Mutational analysis of a nanobody modelled against an HxlR-type helix-turn-helix protein

The target was an HTH hxlR-type domain-containing protein from Bacteroidota, with the sequence: MSTYQRKTPLKNDCAIEKALHVISGKWKPAILSTLLQHNLRLKDIQQGLPEASKRALTQQLGEMLNDGLIQKKDFDVYPKRTEYSITPLGSKLVTVFESLTEFGENL

The starting binder was a nanobody (VHH) of 117 residues: QVQLVESGGGLVQAGGSLRLSCAASGIVFRLNAMAWYRQDPGKQRALVARITSMGRTDYDDSVKGRFTISRDNAKNTVHLQMNSLKPEDTAVYYCNAEEQLIRWQYWGQGTQVTVSS

This is the structural model for those sequences.
Amino acid sequence: MSTYQRKTPLKNDCAIEKALHVISGKWKPAILSTLLQHNLRLKDIQQGLPEASKRALTQQLGEMLNDGLIQKKDFDVYPKRTEYSITPLGSKLVTVFESLTEFGENL
Amino acid sequence: QVQLVESGGGLVQAGGSLRLSCAASGIVFRLNAMAWYRQDPGKQRALVARITSMGRTDYDDSVKGRFTISRDNAKNTVHLQMNSLKPEDTAVYYCNAEEQLIRWQYWGQGTQVTVSS
């Protein structure tokens, strides 16, 4: 049995492409930049991004959960409380977003 | 934990100067607009000066030409140089940080500025 050469390179073979993939999304930079500073409930995100539909926010939060950038905590209190927070992996985005902000300042 | 710690307030004669400083920790400083607000007794906090992450400044009309806001992104500090102070400038001054995208705000504890005649 021969070992295959890689077929067409996957989208995520390049480290910079992997990074861009996980932070790309209309609302992801806003949500991630805030989570680098404090935890958020869905209602906090909706209040800060009123132009975003709940469906779009929920979808992008789910993607960031699956990518391991954020985590979700359910509190056993009344009324029910769910918070999102940054993970250790996600916290590495601090320098990325600082660099992106600096670059954007020159455009 | 976000903390904004003001310093540099105090008592000063009319016509004098003060320099307020605000040290920020627990935020990603470059991702926030920074500002100084003042509060008079029984009133809501009012904007005095704002500086965006990109360095654009905005001032209340009553302080233009007398006050200068600046930020040092390397030291995570924002400053308000207050010149030609008047008794009307007497207030509690608050440091404020605002996230550019979600507009979440953080506040310091305030520093008293008192300008005597």
């Amino acid at each position: 049995m021969s070992t295959y050469q890689r077929k067409t390179p996957l989208k995520n073979d390049c480290a910079i492409e992997k990074a861009l993939h996980v932070i790309s999304g209309k609302w992801k930079p806003a949500i991630l930049s805030t989570l680098l500073q404090h935890n958020l409930r869905l209602k906090d995100i909706q209040q800060g991004l009123p132009e975003a539909s709940k469906r779009a926010l929920t979808q992008q939060l789910g993607e960031m959960l699956n990518d391991g950038l954020i985590q979700k905590k359910d509190f056993d209190v009344y009324p029910k409380r769910t918070e999102y927070s940054i993970t250790p992996l996600g916290s590495k985005l601090v320098t990325v977003f600082e660099s992106l902000t600096e670059f954007g300042e020159n455009l | 934990q976000v903390q904004l710690v003001e310093s540099g307030g105090g008592l000063v004669q009319a016509g004098g100067s003060l320099r307020l400083s605000c040290a920020a920790s627990g935020i990603v400083f470059r991702l926030n607009a920074m500002a100084w607000y003042r509060q008079d007794p029984g009133k809501q906090r009012a904007l005095v000066a704002r500086i965006t992450s990109m360095g654009r400044t905005d001032y209340d009309d009553s302080v233009k030409g007398r006050f200068t806001i600046s930020r040092d992104n390397a030291k995570n500090t924002v400053h308000l140089q207050m010149n030609s102070l008047k008794p009307e400038d007497t207030a509690v001054y608050y440091c404020n940080a605002e996230e550019q995208l979600i507009r979440w705000q953080y506040w310091g504890q305030g520093t008293q500025v008192t300008v005597s005649s």

The site was largely helical. One part ran from target Ala30 to Leu49 and included the loop residues His38 and Leu40. The other ran from Val94 to Asn106 and carried an acidic row of Glu98, Glu102 and Glu105. The nanobody's CDR3 lay against the first part, CDR2 against the second, and CDR1 bridged them. Its residues are numbered sequentially, without an antibody scheme.

All structures and mutational effects described here were inferred from computational predictions, and none was measured. Each candidate was derived from, and compared with, the best design up to that point, termed the parent sequence.

The first candidate carried p.Ile27Leu in CDR1, where isoleucine packed against target Gln37. The mutation was predicted to be neutral and was not retained. Leucine made the same contact, suggesting that side-chain branching mattered little here.

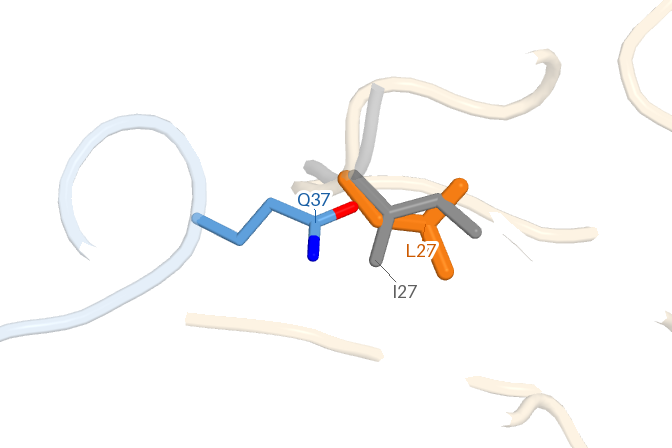
The p.Ile27Leu mutation beside target Gln37, with the old side chain in gray, the new one in orange and target residues in blue. The close-ups each come from a single predicted structure, whose polar contacts are dashed; the text goes by what most predictions agree on, which may be fewer bonds.

The mutations p.Arg30Asn and p.Leu101Phe were introduced together. In CDR1, Arg30 had touched target Glu102 and formed a salt bridge with Glu105, while Leu101 in CDR3 rested on target Ala30. Computed binding was essentially unchanged, and the parent sequence stood. Asn30 hydrogen-bonded to target Glu98 and Phe101 additionally reached target Ser33, which may have offset the lost salt bridge.

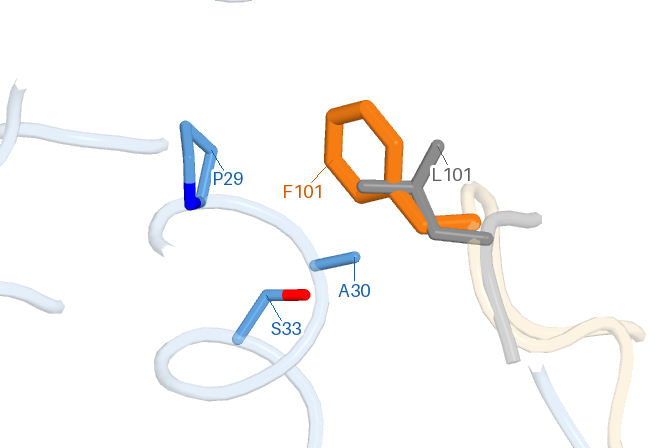
The p.Leu101Phe mutation with target Pro29, Ala30 and Ser33.

Another candidate combined p.Leu101Pro with p.Trp104Lys in CDR3. Leu101 lay on target Ala30, and Trp104 packed against target His38 and Asp44, with a hydrogen bond to the histidine. The pair scored below the parent sequence and was discarded. No reliable bound pose was obtained, so either backbone restriction by proline or loss of the aromatic ring could have been responsible.

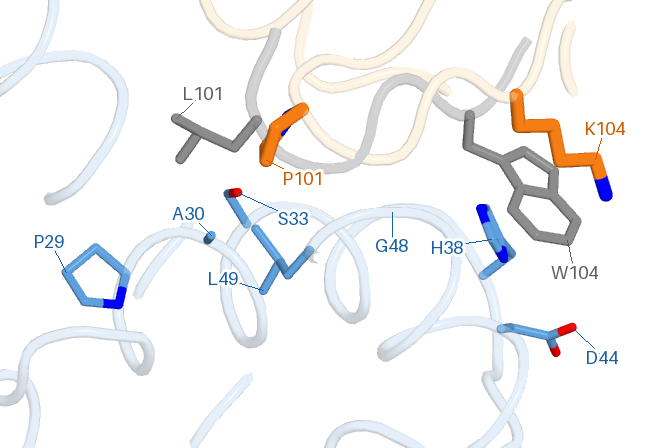
The p.Leu101Pro and p.Trp104Lys mutations with target Ala30, His38, Asp44 and neighbouring residues.

Next, p.Trp104Asp replaced the same tryptophan, alongside p.Gly26Asp at a CDR1 position that only grazed target Gln37. This combination was predicted to be deleterious and was dropped. The binder again could not be placed with confidence. An aspartate would lack the ring's packing surface and might repel target Asp44, although the two mutations were not separated.

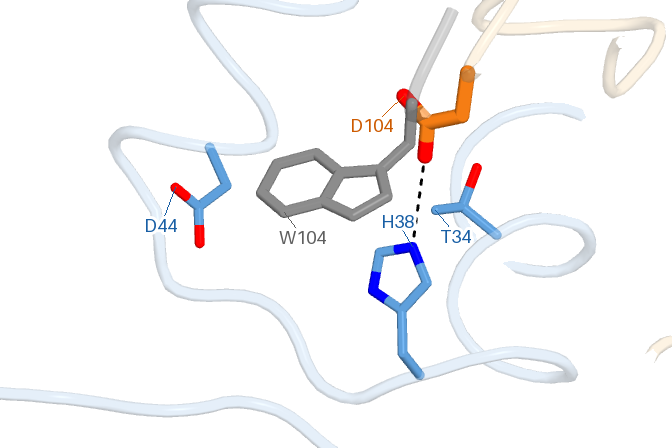
The p.Trp104Asp mutation with target Thr34, His38 and Asp44.

The mutation p.Trp104Phe was paired with p.Ser53Tyr in CDR2, where serine made marginal contact with target Glu105. The candidate scored level with the parent sequence, which was kept. Tyr53 remained peripheral, while Phe104 packed against target Thr34, His38, Leu40 and Asp44. Aromatic packing thus appeared more important at binder position 104 than the tryptophan's hydrogen bond.

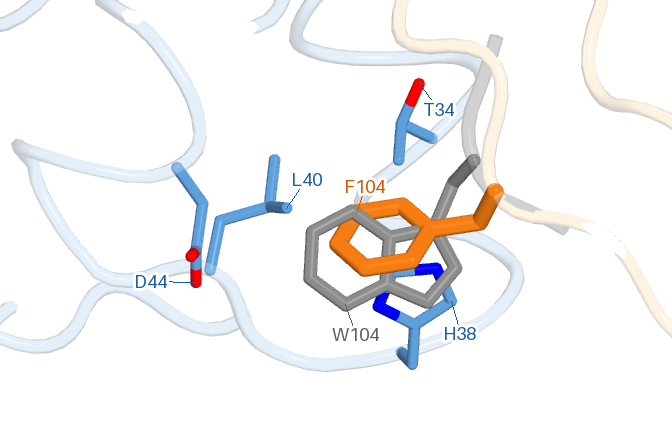
The p.Trp104Phe mutation with target Thr34, His38, Leu40 and Asp44.

In CDR2, p.Thr52Val altered a residue with no persistent target contact. Computed binding went up, and the candidate became the parent sequence. Val52 packed against target Glu105, and binder Ser53 gained a backbone hydrogen bond to that residue. Exchanging a hydroxyl for a methyl group probably let the loop settle against the glutamate's aliphatic portion.

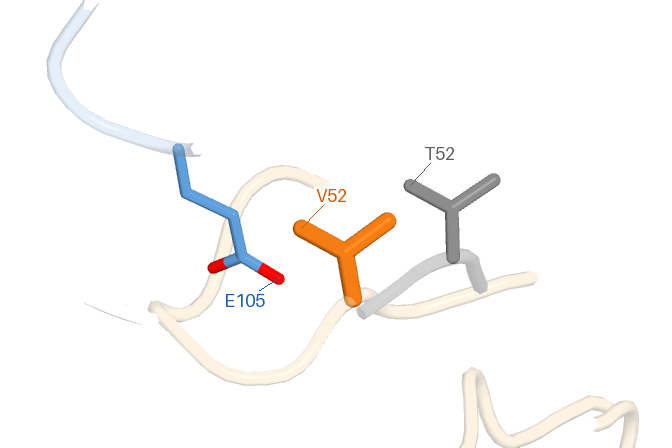
The p.Thr52Val mutation beside target Glu105.

The following candidate carried p.Met54Val and p.Leu101Glu. In CDR2, Met54 packed against target Glu102 and Glu105 and made a backbone hydrogen bond to the latter, while Leu101 touched target Pro29 and Ala30. The pair was predicted to be strongly beneficial, and both were carried forward. Val54 preserved the methionine's contacts, Glu101 touched only Ala30, and binder Ser53 gained a hydrogen bond to target Glu102. A compact valine may have seated CDR2 better, or removing the leucine may have helped CDR3, but neither contribution was isolated.

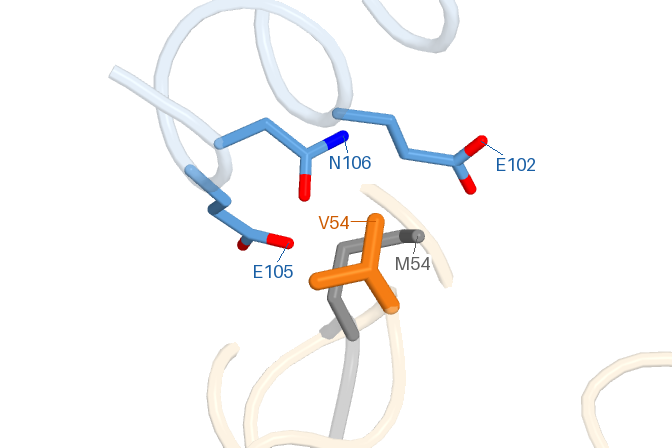
The p.Met54Val mutation with target Glu102, Glu105 and Asn106.

The mutation p.Val28Ile in CDR1 was then combined with p.Glu101Gly. Val28 contacted target Gln37, Val94 and Glu98, with a backbone hydrogen bond to Gln37, and Glu101 lay on target Ala30. This candidate scored above the parent sequence and replaced it. Ile28 extended to target Leu36. Gly101 hardly met the target, but the adjacent Ile102 gained a backbone hydrogen bond to target Thr34 and contact with Leu40, suggesting a closer approach of CDR3.

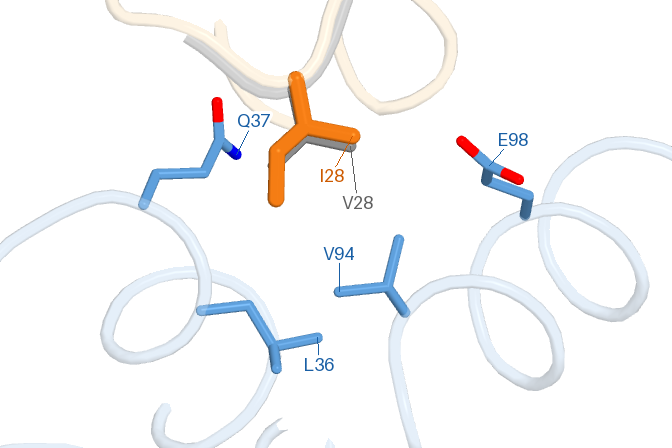
The p.Val28Ile mutation with target Leu36, Gln37, Val94 and Glu98.

With p.Gly101Asn, a side chain was restored where glycine only brushed target Ala30, Ser33 and Thr34. Computed binding went down, so glycine was retained. Asn101 packed on Ala30 and binder Arg103 reached target Gly48, but binder Ile102 lost its Ala30 contact and its hydrogen bond to Thr34. The added side chain apparently displaced the loop.

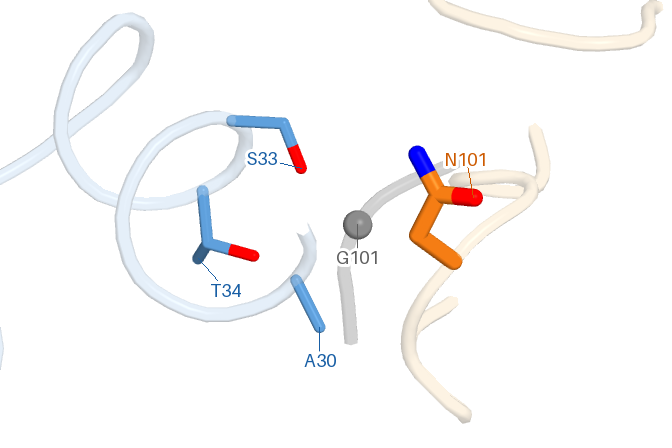
The p.Gly101Asn mutation with target Ala30, Ser33 and Thr34.

A further candidate joined p.Arg56Asn in CDR2 with p.Ile102Tyr. Arg56 hydrogen-bonded to the backbone of target Glu105, while Ile102 lay among target Ala30, Thr34, Leu40, Gly48 and Leu49. The pair was predicted to be deleterious and was not adopted. Asn56 scarcely reached Glu105, and Tyr102 added contacts with target Ile31 and Ile45 but lost the backbone bond to Thr34. Either lost hydrogen bond might have outweighed the extra packing.

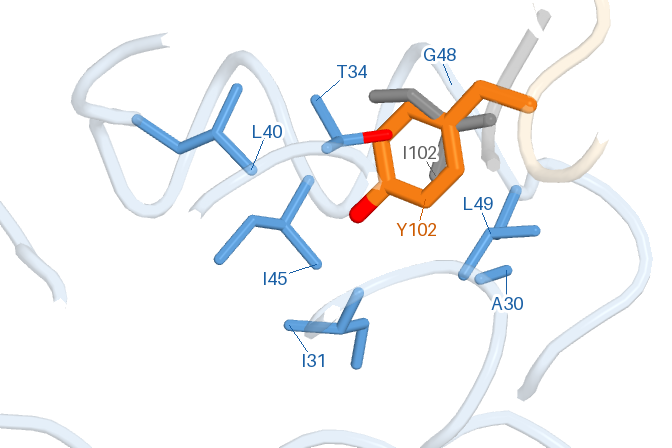
The p.Ile102Tyr mutation with target Ala30, Ile31, Thr34, Leu40, Ile45, Gly48 and Leu49.

The single mutation p.Arg30Thr removed an arginine that by then formed salt bridges with target Glu98 and Glu102. It scored below the parent sequence and was set aside. Thr30 offered only a hydrogen bond to Glu98, and binder Ser53 lost its bond to Glu102. A long cationic side chain seemed to suit this arrangement of the interface; asparagine had been tolerated earlier, but with a second mutation and when the arginine paired with Glu105 instead.

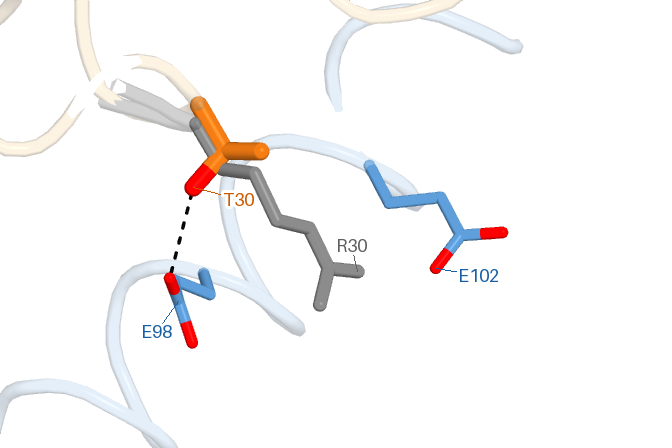
The p.Arg30Thr mutation with target Glu98 and Glu102.

In CDR3, p.Glu99Asp shortened a side chain that packed against and hydrogen-bonded to target Thr34. The mutation was predicted to be beneficial and entered the parent sequence. Asp99 kept both interactions, and binder Leu31 gained contact with target Leu36. The shorter linkage may have drawn the surfaces together.

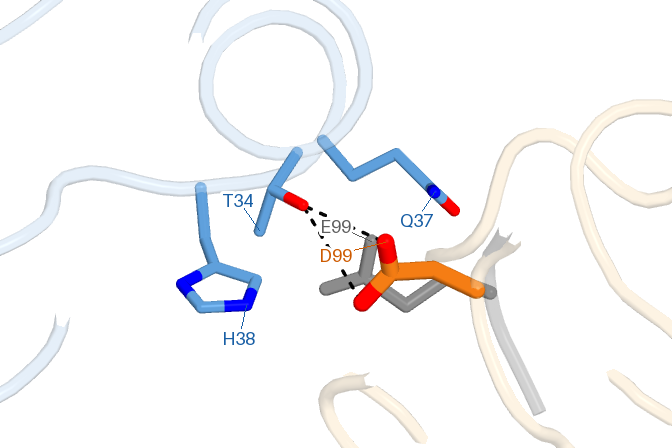
The p.Glu99Asp mutation with target Thr34, Gln37 and His38.

The neighbouring mutation p.Gln100Val replaced a residue that touched target Thr101 and hydrogen-bonded to Glu105. Computed binding held steady, and glutamine was kept. Val100 still packed on Thr101 without the hydrogen bond, which was therefore probably dispensable.

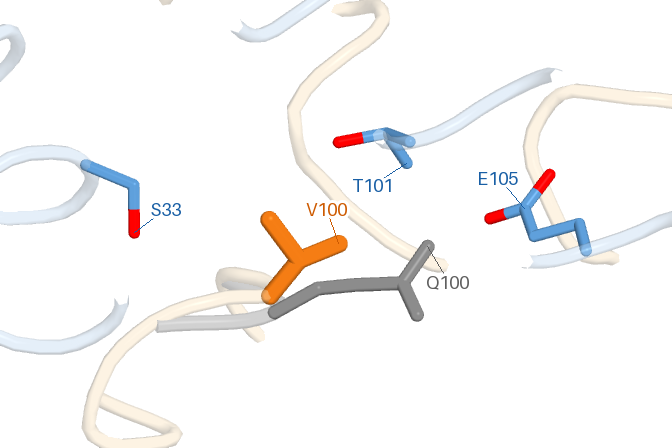
The p.Gln100Val mutation with target Ser33, Thr101 and Glu105.

Another candidate carried p.Ser53Asp, where serine hydrogen-bonded to target Glu102 and, through a backbone interaction, to Glu105. It scored far below the parent sequence and was rejected. Asp53 lost these bonds and placed a negative charge near Glu105, while binder Arg30 shifted from Glu98 and Glu102 to a salt bridge with Glu105. Repulsion was the likely cause, consistent with the earlier tolerance of uncharged tyrosine.

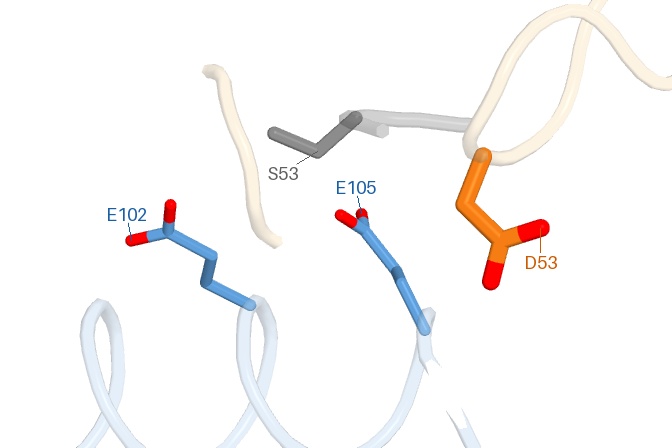
The p.Ser53Asp mutation with target Glu102 and Glu105.

In CDR1, p.Ile28Leu changed the residue lying against target Leu36, Gln37, Val94 and Glu98. The predicted effect was neutral, leaving isoleucine in place. Leu28 lost the Glu98 contact but kept the remainder, including the backbone hydrogen bond to Gln37.

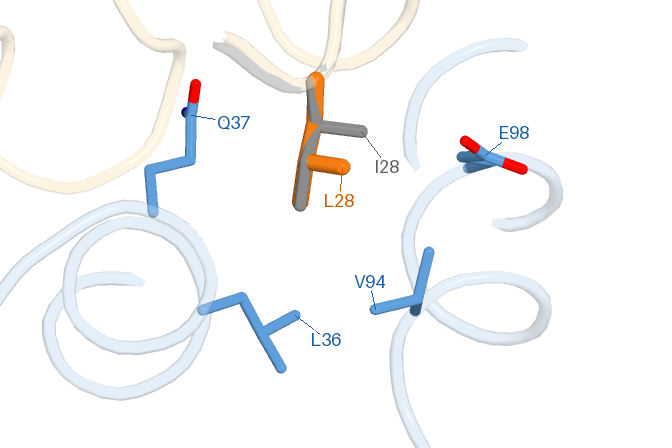
The p.Ile28Leu mutation with target Leu36, Gln37, Val94 and Glu98.

The reversion p.Ile28Val reduced the same side chain. It too scored about the same as the parent sequence, which was unchanged. Val28 no longer reached target Leu36 or Val94, yet the backbone bond persisted. The position evidently accepted several aliphatic residues, suggesting that the earlier joint gain owed more to Gly101 than to Ile28.

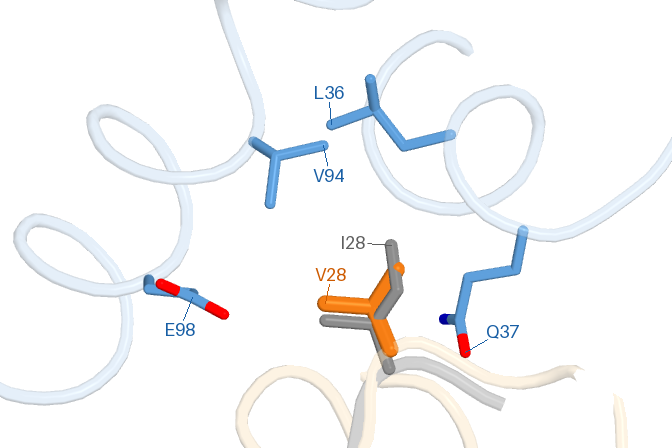
The p.Ile28Val mutation with target Leu36, Gln37, Val94 and Glu98.

The mutation p.Gly101Leu returned the starting residue to the position skimming target Ala30, Ser33 and Thr34. Computed binding fell sharply, and glycine remained. Leu101 touched Ala30, but binder Arg30 lost its salt bridge to target Glu98, and binder Leu31 lost contact with target Leu36 and Gln37. Bulk here seemed to disturb the fit as far away as CDR1.

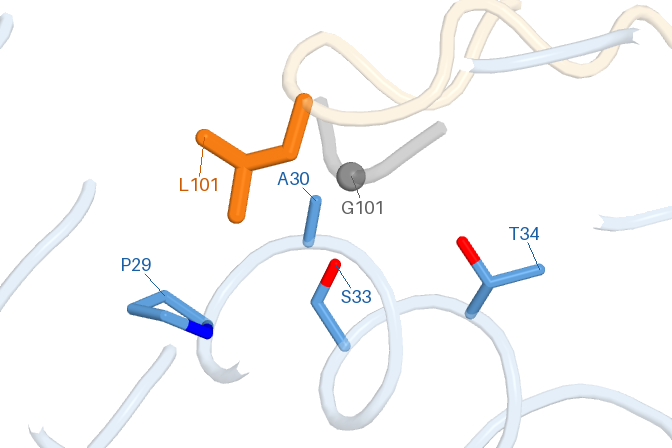
The p.Gly101Leu mutation with target Pro29, Ala30, Ser33 and Thr34.

With p.Leu31Glu, a charge was placed in CDR1 where leucine packed against target Leu36, Gln37, Phe97 and Glu98. This was predicted to be strongly deleterious and was discarded. Glu31 hydrogen-bonded to target Ser33 but no longer touched Leu36 or Gln37, and the salt bridges of binder Arg30 disappeared. A carboxylate was probably ill suited to a hydrophobic patch bordering Glu98.

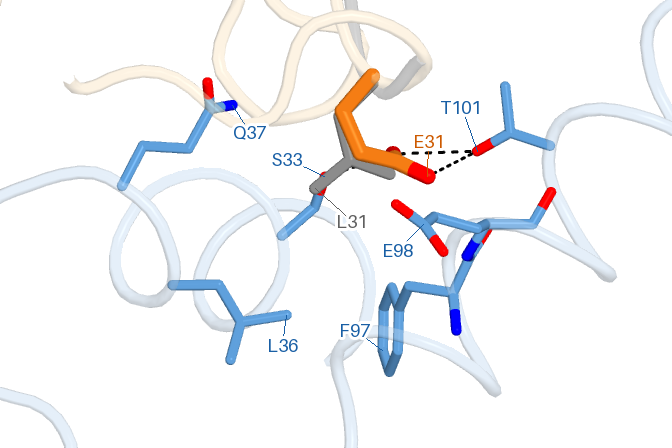
The p.Leu31Glu mutation with target Ser33, Leu36, Gln37, Phe97, Glu98 and Thr101.

The mutations p.Gly101Asn and p.Ile102Phe were also combined. Glycine sat lightly against the target helix, while Ile102 packed on target Ala30, Ile31, Thr34, Leu40, Gly48 and Leu49. The candidate scored below the parent sequence and was not retained. Asn101 hydrogen-bonded to target Ser33 and Phe102 reached target Ile45, but the backbone bond to Thr34 was lost. Since asparagine alone had already lowered computed binding, the effect of phenylalanine remained uncertain.

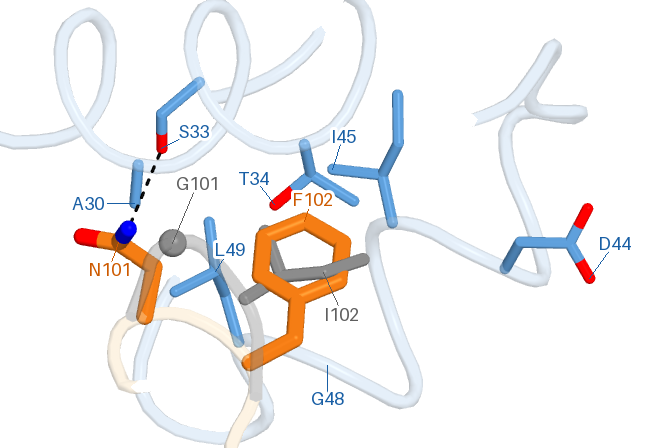
The p.Gly101Asn and p.Ile102Phe mutations with target Ala30, Ser33, Thr34, Ile45, Leu49 and neighbouring residues.

The best design overall carried p.Val28Ile, p.Thr52Val, p.Met54Val, p.Glu99Asp and p.Leu101Gly. It scored far above the starting nanobody, with a confidently predicted interface, and had the sequence: QVQLVESGGGLVQAGGSLRLSCAASGIIFRLNAMAWYRQDPGKQRALVARIVSVGRTDYDDSVKGRFTISRDNAKNTVHLQMNSLKPEDTAVYYCNAEDQGIRWQYWGQGTQVTVSS

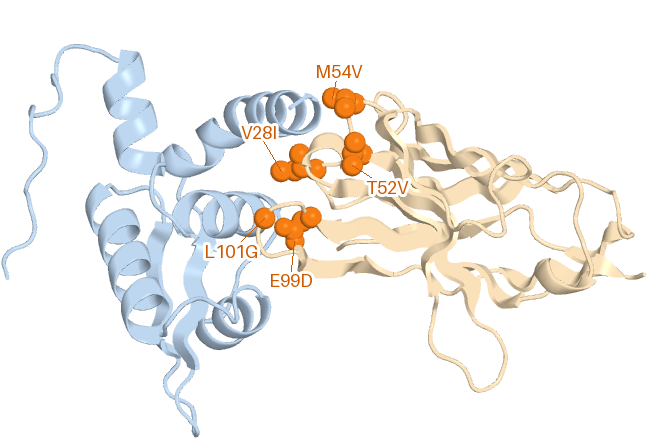
The whole final complex, with the target in pale blue, the binder in pale orange and side chains differing from the start as orange spheres.

Against the target's acidic row, the predictions favored arginine at binder position 30 and a compact, uncharged CDR2 segment of Val52, Ser53 and Val54. They favored leucine at binder position 31, against target Leu36 and Phe97, and accepted valine, leucine or isoleucine at position 28, which made a backbone hydrogen bond to target Gln37. In CDR3, the preferred arrangement was Asp99 on target Thr34, glycine at 101, isoleucine at 102 in the hydrophobic patch around target Leu40 and Leu49, and an aromatic ring at 104 beside target His38. The clearest features to avoid were acidic residues at binder positions 31 and 53 and a bulky side chain at 101. Charged residues at 104 and aromatic residues at 102 also appeared unfavorable, although these were examined only alongside other mutations.